# Designing a minibinder against a dinitrogenase iron-molybdenum cofactor protein

The surface our binder covers is made mostly of loops, bordered by helices and a strand, and mixes hydrophobic side chains with charged ones. It belongs to a dinitrogenase iron-molybdenum cofactor protein from Desulfovibrionales. Nothing here rests on binding measurements: every structure and outcome is computed.

Target sequence: MMKDERGRQVLVVVQDGQVAPRFDLALEVVMSRDDADSVRTLILAQNSAEKLCHLILESGIDAVICGGIEEEHHQFLAWKKVKITDNVIGPMEWALDRWKAGLLKPGDIFERCVGWTASSHGES

Starting binder: PPKEKIDEERYERIMMMFNYYYDQGPDEKFRERVKRSRLRREGYSKKAIDKVMKRLRKDLEAYIKRKEAEEEAQ

This is the structural model for those sequences.
């Protein structure tokens, strides 16, 4: 018997079309589901990690995609059974697509967003 | 037992992220707290984390000097 269950809900913190570098300063969030192509964008009145955590819980969000997040908020959301994929760098759409495919991991970086490579200081 | 060593591939990705945050404006204290927290969650000891943070700071200084030299050459 097939159960009539919704897919998992994801929230991405966004800044300028990218995964926001800081969870606590985000003013834009995008919500989607793993079984849907559509997204819903919400603009926040002010940045507040505490209010954002509250929004996440009240909205029934199962997963969060973000850049940097303080340990206190990470622990709180994890304790509330919200899966956190943090330290993600790249376009929001790229991150969302990877998450829907089950491929997004903490620390994933979209190659074009990184312009720095460690230099060799030796000659050879 | 806590992890005491980080492989070079893992370090390279941490360094890329650390430099990305520098370019995007998060302050140094925030960058350090976030990286320490991540390494702690991955099971590294405080001593290992301190070594990684010291190495990252030196690599960032080298990155900044290289960027400044490139800008002067243009």
């Amino acid at each position: 018997m097939m159960k009539d269950e919704r897919g998992r809900q994801v929230l991405v913190v966004v800044q300028d079309g990218q995964v926001a570098p800081r969870f606590d300063l985000a003013l834009e969030v995008v919500m989607s589901r793993d079984d849907a192509d559509s997204v819903r964008t919400l603009i926040l009145a002010q940045n507040s990690a505490e209010k954002l955590c509250h929004l996440i819980l009240e909205s029934g969000i199962d997963a969060v995609i973000c850049g940097g997040i303080e340990e206190e908020h990470h622990q709180f959301l994890a304790w509330k059974k919200v899966k956190i994929t943090d330290n993600v760098i790249g376009p929001m759409e790229w991150a969302l697509d990877r998450w829907k495919a089950g491929l997004l991991k903490p620390g994933d970086i979209f190659e074009r967003c990184v312009g720095w490579t460690a230099s060799s200081h030796g000659e050879s | 037992p806590p992890k005491e060593k980080i492989d070079e591939e893992r370090y390279e990705r941490i360094m890329m992220m650390f430099n990305y945050y520098y370019d995007q404006g998060p302050d140094e204290k925030f960058r350090e707290r976030v990286k320490r927290s991540r390494l702690r969650r991955e099971g590294y000891s405080k001593k290992a984390i301190d070594k990684v943070m010291k190495r990252l700071r030196k690599d960032l200084e080298a990155y900044i000097k290289r960027k400044e030299a490139e800008e002067e050459a243009q």

The binder has 74 residues and meets the target mainly through its first two helices and the loop between them. Each design is compared with the template, meaning the best binder so far.

## Design 1

The edit is glutamine in place of Phe30, whose ring in helix 2 lies against target Arg22, Gly68 and Glu70. Versus the template, it is predicted to bind worse. No reliable pose emerges, but a flexible, polar side chain is plausibly a poor substitute for that broad ring.

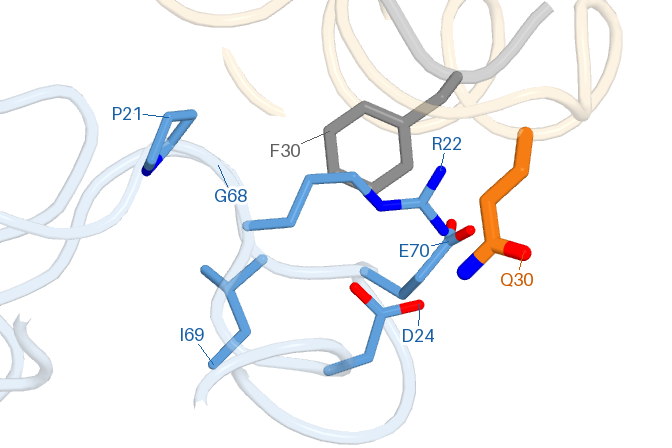
Glutamine (orange) in place of Phe30 (gray), overlaid on the template's pose, with target Arg22, Gly68 and Glu70 in blue. The close-ups each come from a single predicted structure, whose polar contacts are dashed; the description keeps to bonds found in a majority of the models.

## Design 2

Next comes lysine in place of Arg41. This helix 2 arginine forms salt bridges with target Glu71 and Asp86 and rests against His74. The variant's predicted hold is far looser, and its placement is uncertain. Lysine keeps the charge, so the arginine's reach and forked, hydrogen-bonding tip probably matter too.

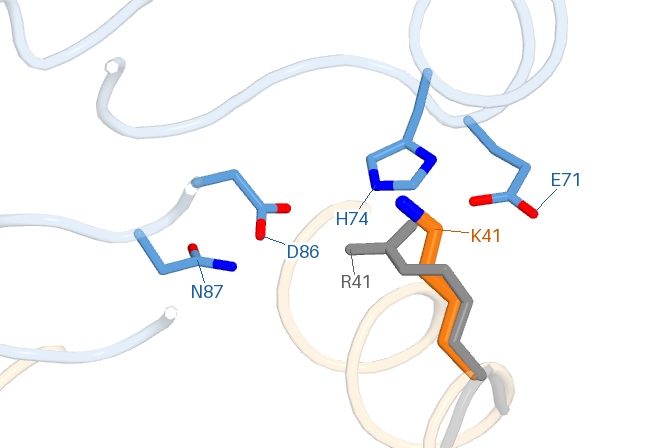
Lysine in place of Arg41, overlaid on the template's pose, near target Glu71, His74 and Asp86.

## Design 3

We put alanine in place of Val34, which sits in helix 2 against target Gly68. With this edit, the complex is expected to be less stable. The model settles on no dependable pose. Since glycine has no side chain, shortening its partner may leave a gap.

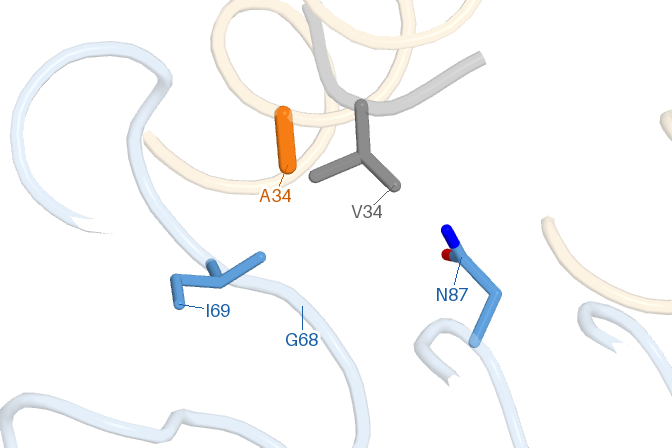
Alanine in place of Val34, near target Gly68, Ile69 and Asn87.

## Design 4

This design has valine in place of Tyr20, which contacts target Ile89 from helix 1, and leucine in place of Arg41, the partner of target Glu71 and Asp86. Versus the template, predicted binding is far worse, with no trustworthy pose. Leucine cannot form salt bridges, which could explain the loss, though the smaller residue at 20 may contribute.

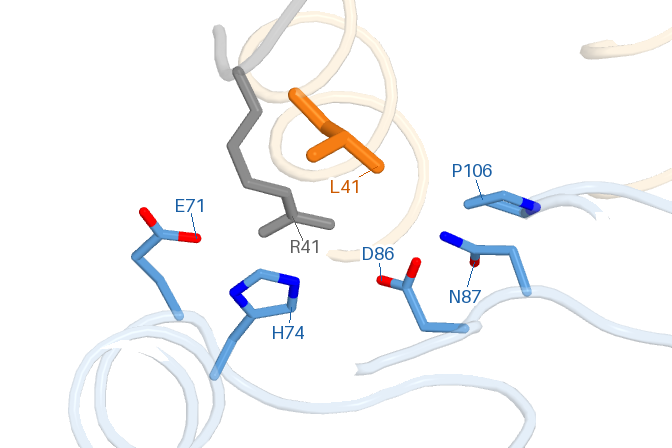
Leucine in place of Arg41, overlaid on the template's pose, near target Glu71, His74 and Asp86.

## Design 5

Here we have lysine in place of Arg13 and valine in place of Pro26. In helix 1, Arg13 grazes target Gly107, Asp108 and Ile109; in the loop, Pro26 lies against target Arg22. The modelled hold is far firmer, and this becomes the template.

Lys13 brushes only Ile109, and Val26 still meets Arg22. Binder Tyr21 gains contact with target Ile89, while binder Met16 leaves Ile109. These shifts hardly explain so large a gain, and this design alone cannot apportion the credit.

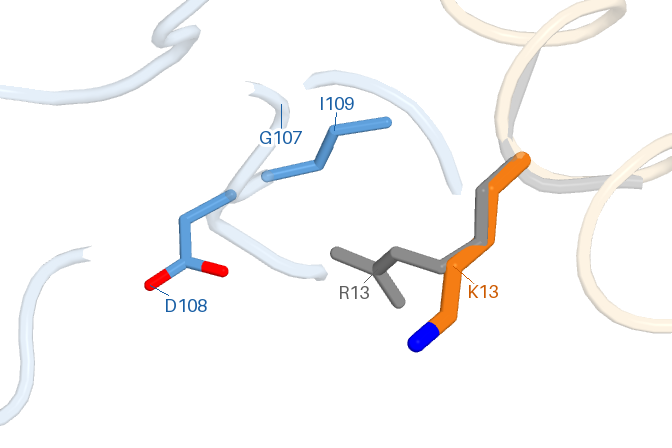
Lysine in place of Arg13, beside target Gly107, Asp108 and Ile109.

## Design 6

The edits are serine in place of Met17, which reaches from helix 1 to target Asn87, Ile89, Gly107 and Ile109, and tyrosine in place of Val26, beside target Arg22. With both, the complex is predicted to be less stable.

Tyr26 adds a hydrogen bond to target Gln15 and contacts with Pro21 and Leu25, but Ser17 only skims the two isoleucines. Lost hydrophobic packing at 17 may outweigh the additions, although neither edit is tested alone.

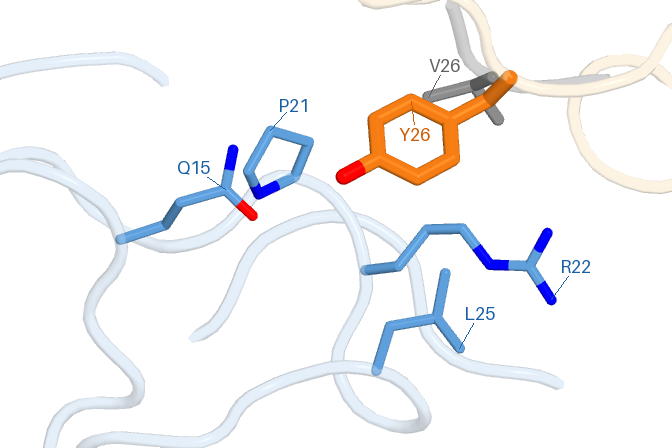
Tyrosine in place of Val26, with the template overlaid on the new pose, near target Gln15, Pro21, Arg22 and Leu25.

## Design 7

We try leucine in place of Met16, a helix 1 contact for target Val114, with phenylalanine in place of Asp27, a loop residue salt-bridged to target Arg22. The pair is predicted to bind worse than the template.

Leu16 keeps its contact, but Phe27 scarcely reaches Arg22, and binder Tyr21 loses its hydrogen bond to the backbone of target Gly68. Those lost polar interactions are a plausible cause.

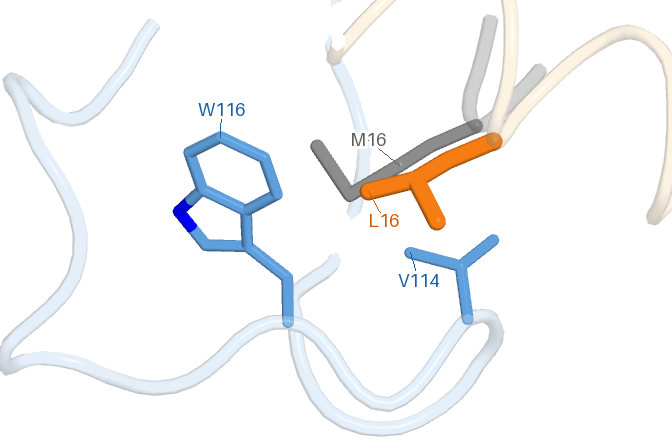
Leucine in place of Met16, near target Val114 and Trp116.

## Design 8

The edit is phenylalanine in place of Arg38, in helix 2, which only brushes target Asn87, Pro106 and Gly107. The predicted hold is firmer, so the edit joins the template.

Phe38 settles against all three residues, and binder Val34 gains contact with target Ile69. A flat ring probably covers this uncharged patch better than a mobile, charged chain.

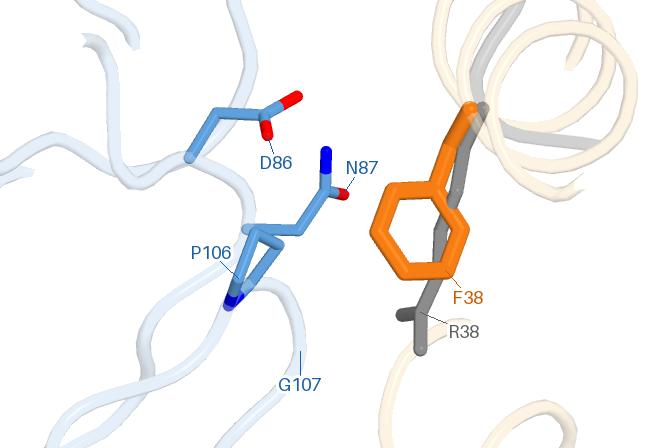
Phenylalanine in place of Arg38, beside target Asn87, Pro106 and Gly107.

## Design 9

Now take leucine in place of Arg66, a helix 3 residue with no lasting target contact in the template. The complex is expected to be about as stable as before, so the template stays. Leucine finds no steady partner either, which likely explains the indifference.

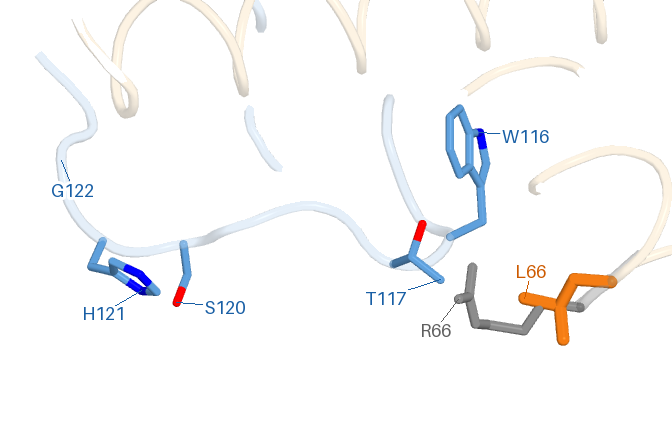
Leucine in place of Arg66, with target Trp116, Ser120 and His121.

## Design 10

This design has tyrosine in place of Phe38, which covers target Asn87, Pro106 and Gly107, and valine in place of Arg41, which engages target Glu71, Asp86 and His74. Versus the template, it is predicted to bind far worse.

Tyr38 preserves the ring contacts and adds a hydrogen bond to the Pro106 backbone. Val41 makes no steady contact, and binder Ser37 loses target Glu71. Together with the lysine and leucine designs, this points to the missing arginine.

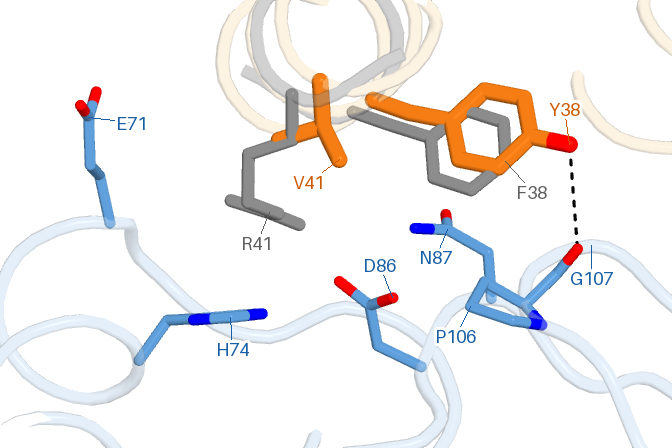
Tyrosine in place of Phe38 and valine in place of Arg41, near target Glu71, His74, Asp86, Asn87 and Pro106.

## Design 11

We put arginine back in place of Lys13, which just touches target Ile109. The predicted hold is neither firmer nor looser, and lysine stays. Arginine again grazes target Gly107, Asp108 and Ile109. Since the reversal matters so little, the gain in design 5 probably comes from Val26.

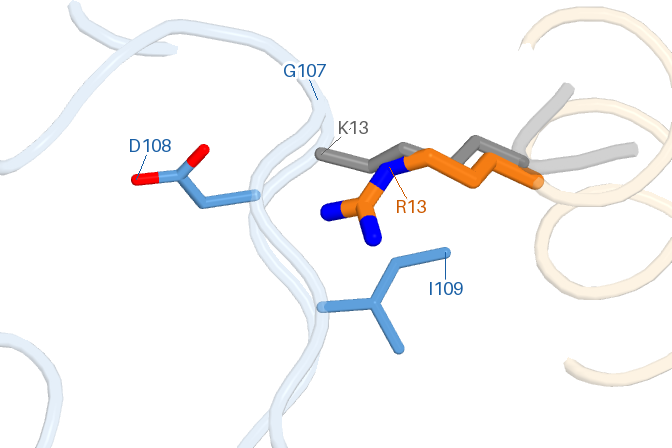
Arginine in place of Lys13, beside target Gly107, Asp108 and Ile109.

## Design 12

Glutamate in place of Lys13 reverses the charge at this light contact with target Ile109. The complex should be about as stable as before, by prediction, and the template is unchanged.

Glu13 forms a salt bridge with target Arg112, while binder Met16 trades target Val114 for Ile109 and Arg112. An exposed salt bridge may gain little over contact with water.

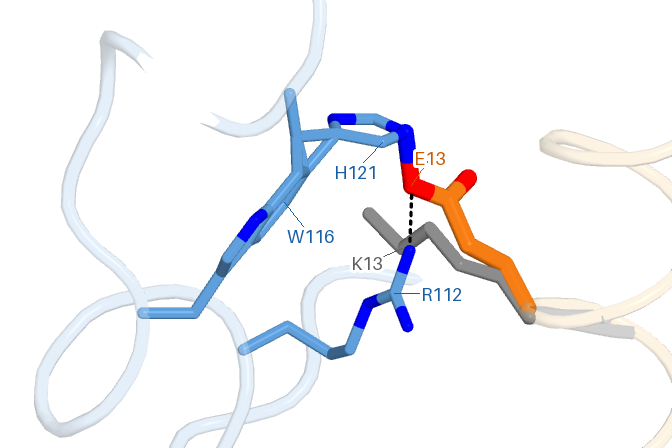
Glutamate in place of Lys13, with the template overlaid on the new pose, near target Arg112, Trp116 and His121.

## Design 13

The edit is glutamate in place of Arg10, a helix 1 residue without a persistent target contact. It is predicted to bind about as well as the template and is not kept. Glutamate is equally unengaged, so charge here seems unimportant.

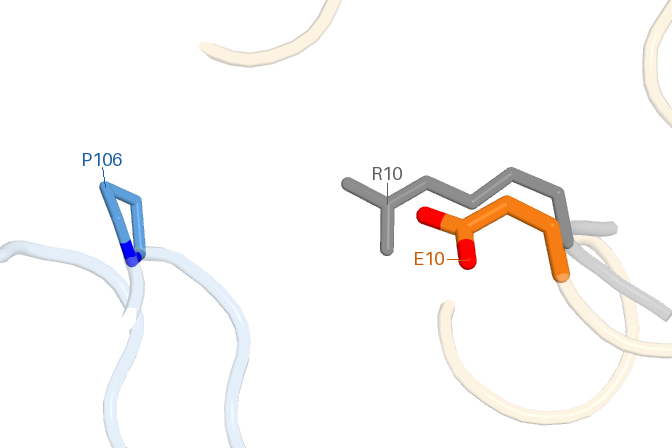
Glutamate in place of Arg10, with target Pro106.

## Design 14

We try methionine in place of Arg66, which has no stable partner on the target. The modelled hold is essentially unchanged, and arginine remains. Like leucine, methionine makes no lasting contact, suggesting that this position lies outside the working interface.

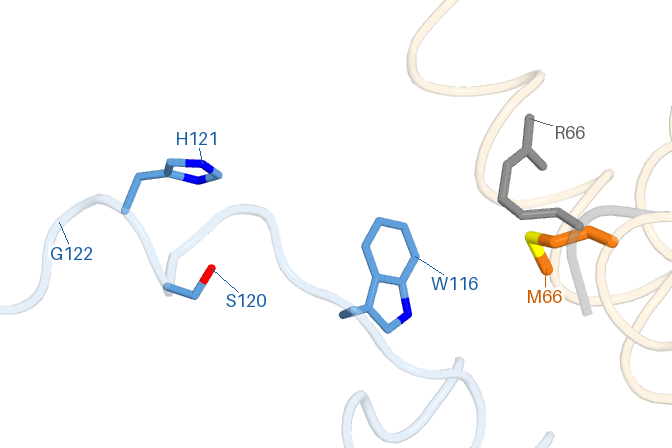
Methionine in place of Arg66, with target Trp116, Ser120 and His121.

## Design 15

Next is isoleucine in place of Met17, which lies against target Asn87, Ile89, Gly107 and Ile109. With this edit, the complex is predicted to be more stable, giving a new template.

Ile17 touches the same four residues. Binder Tyr21 shifts from target Ile89 toward Gly67 and Gly68, and binder Arg10 gains a hydrogen bond to the target's Pro106 backbone, while binder Val34 and Phe38 each shed a contact. A stiffer, branched side chain may fill the hydrophobic site with less loss of freedom on binding.

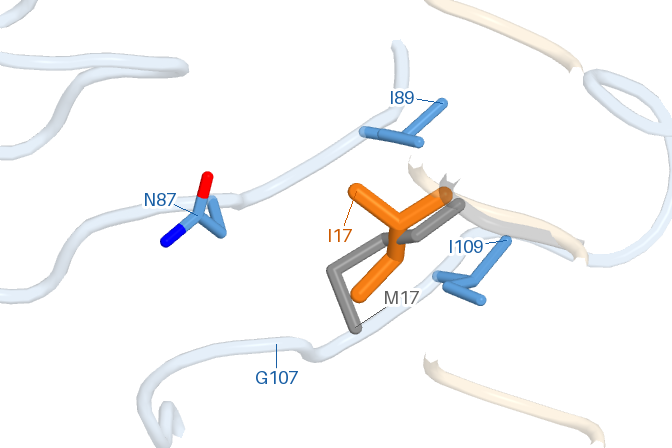
Isoleucine in place of Met17, among target Asn87, Ile89, Gly107 and Ile109.

## Design 16

Leucine in place of Met16 now appears alone; the methionine currently contacts target Ile109 and Val114. Predicted binding matches the template's, and methionine stays. Leu16 retains only Val114, which apparently suffices. Although the template has changed, this suggests that replacing Asp27 is the costly edit in design 7.

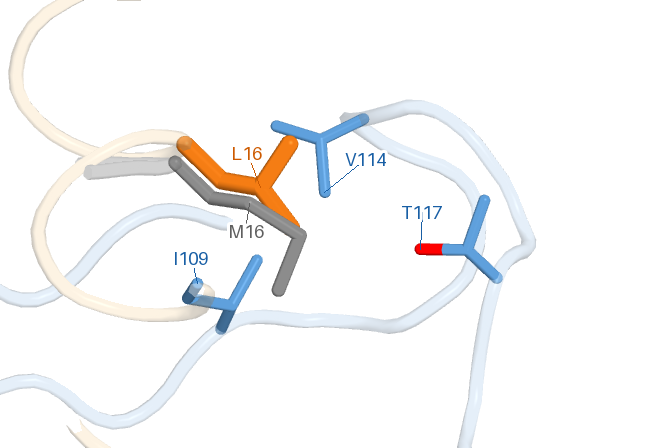
Leucine in place of Met16, near target Ile109 and Val114.

## Design 17

The edits are glutamine in place of Lys13, now resting on target Ile109, and leucine in place of Phe30, which covers target Arg22, Gly68 and Glu70. The variant's predicted hold is looser.

Gln13 keeps Ile109 and hydrogen-bonds to the target's Gly107 backbone, while binder Arg10 loses its bond to Pro106. Leu30 no longer reaches Gly68. Given the earlier tolerance at 13 and the result of design 1, losing the ring is the likelier cause.

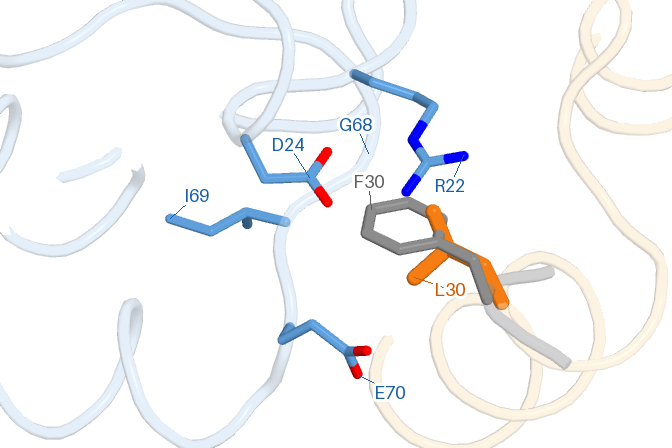
Leucine in place of Phe30, near target Arg22, Gly68 and Glu70.

## Design 18

We put aspartate in place of Arg10, which now hydrogen-bonds to the backbone of target Pro106. The complex is expected to be about as stable as before, so arginine stays. Asp10 has no steady contact; binder Phe38 regains target Gly107, and binder Ile17 loses Asn87. The hydrogen bond seems to contribute little.

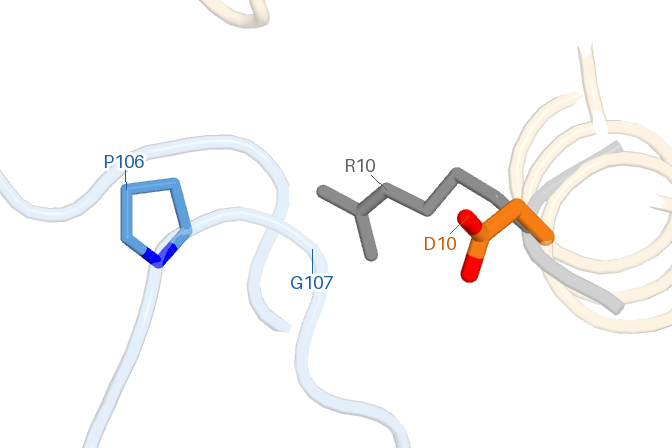
Aspartate in place of Arg10, with target Pro106 and Gly107.

## What this target wants

The best binder is design 15, which carries Lys13, Ile17, Val26 and Phe38. Its interface is confidently modelled, and it is predicted to bind far better than the starting binder.

Final binder: PPKEKIDEERYEKIMMIFNYYYDQGVDEKFRERVKRSFLRREGYSKKAIDKVMKRLRKDLEAYIKRKEAEEEAQ

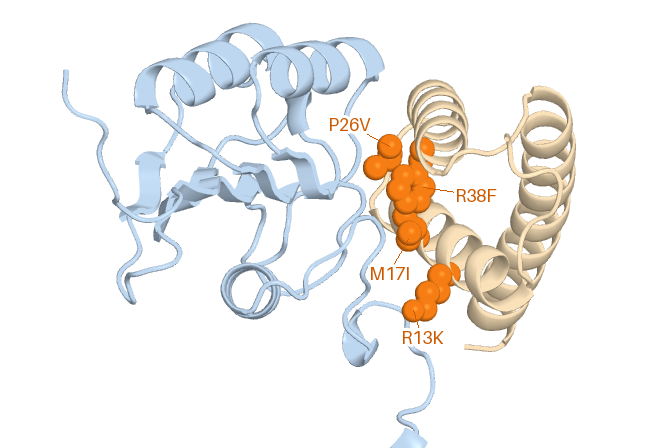
The final complex, with the target pale blue, the binder pale orange and side chains that differ from the start as orange spheres.

The predictions favor arginine at binder position 41, bridging target Glu71 and Asp86; every design that replaces it fares far worse, even with lysine. They also favor close packing on the target's loops: phenylalanine at 30 and valine at 34 over Gly68, phenylalanine at 38 against Asn87 and Pro106, and isoleucine at 17 between Ile89 and Ile109. Beside target Arg22, valine at 26 and aspartate at 27 appear preferable, though that evidence is indirect. Binder Tyr21 and Arg33 also contact the target but are untested.

Binder positions 10, 13 and 66 tolerate varied side chains, and 16 accepts either methionine or leucine. The predictions argue against shrinking the hydrophobic contacts, making them polar, or giving up the salt bridges at 27 and 41. An added hydrogen bond or salt bridge at the rim is, by itself, no assurance of stronger predicted binding.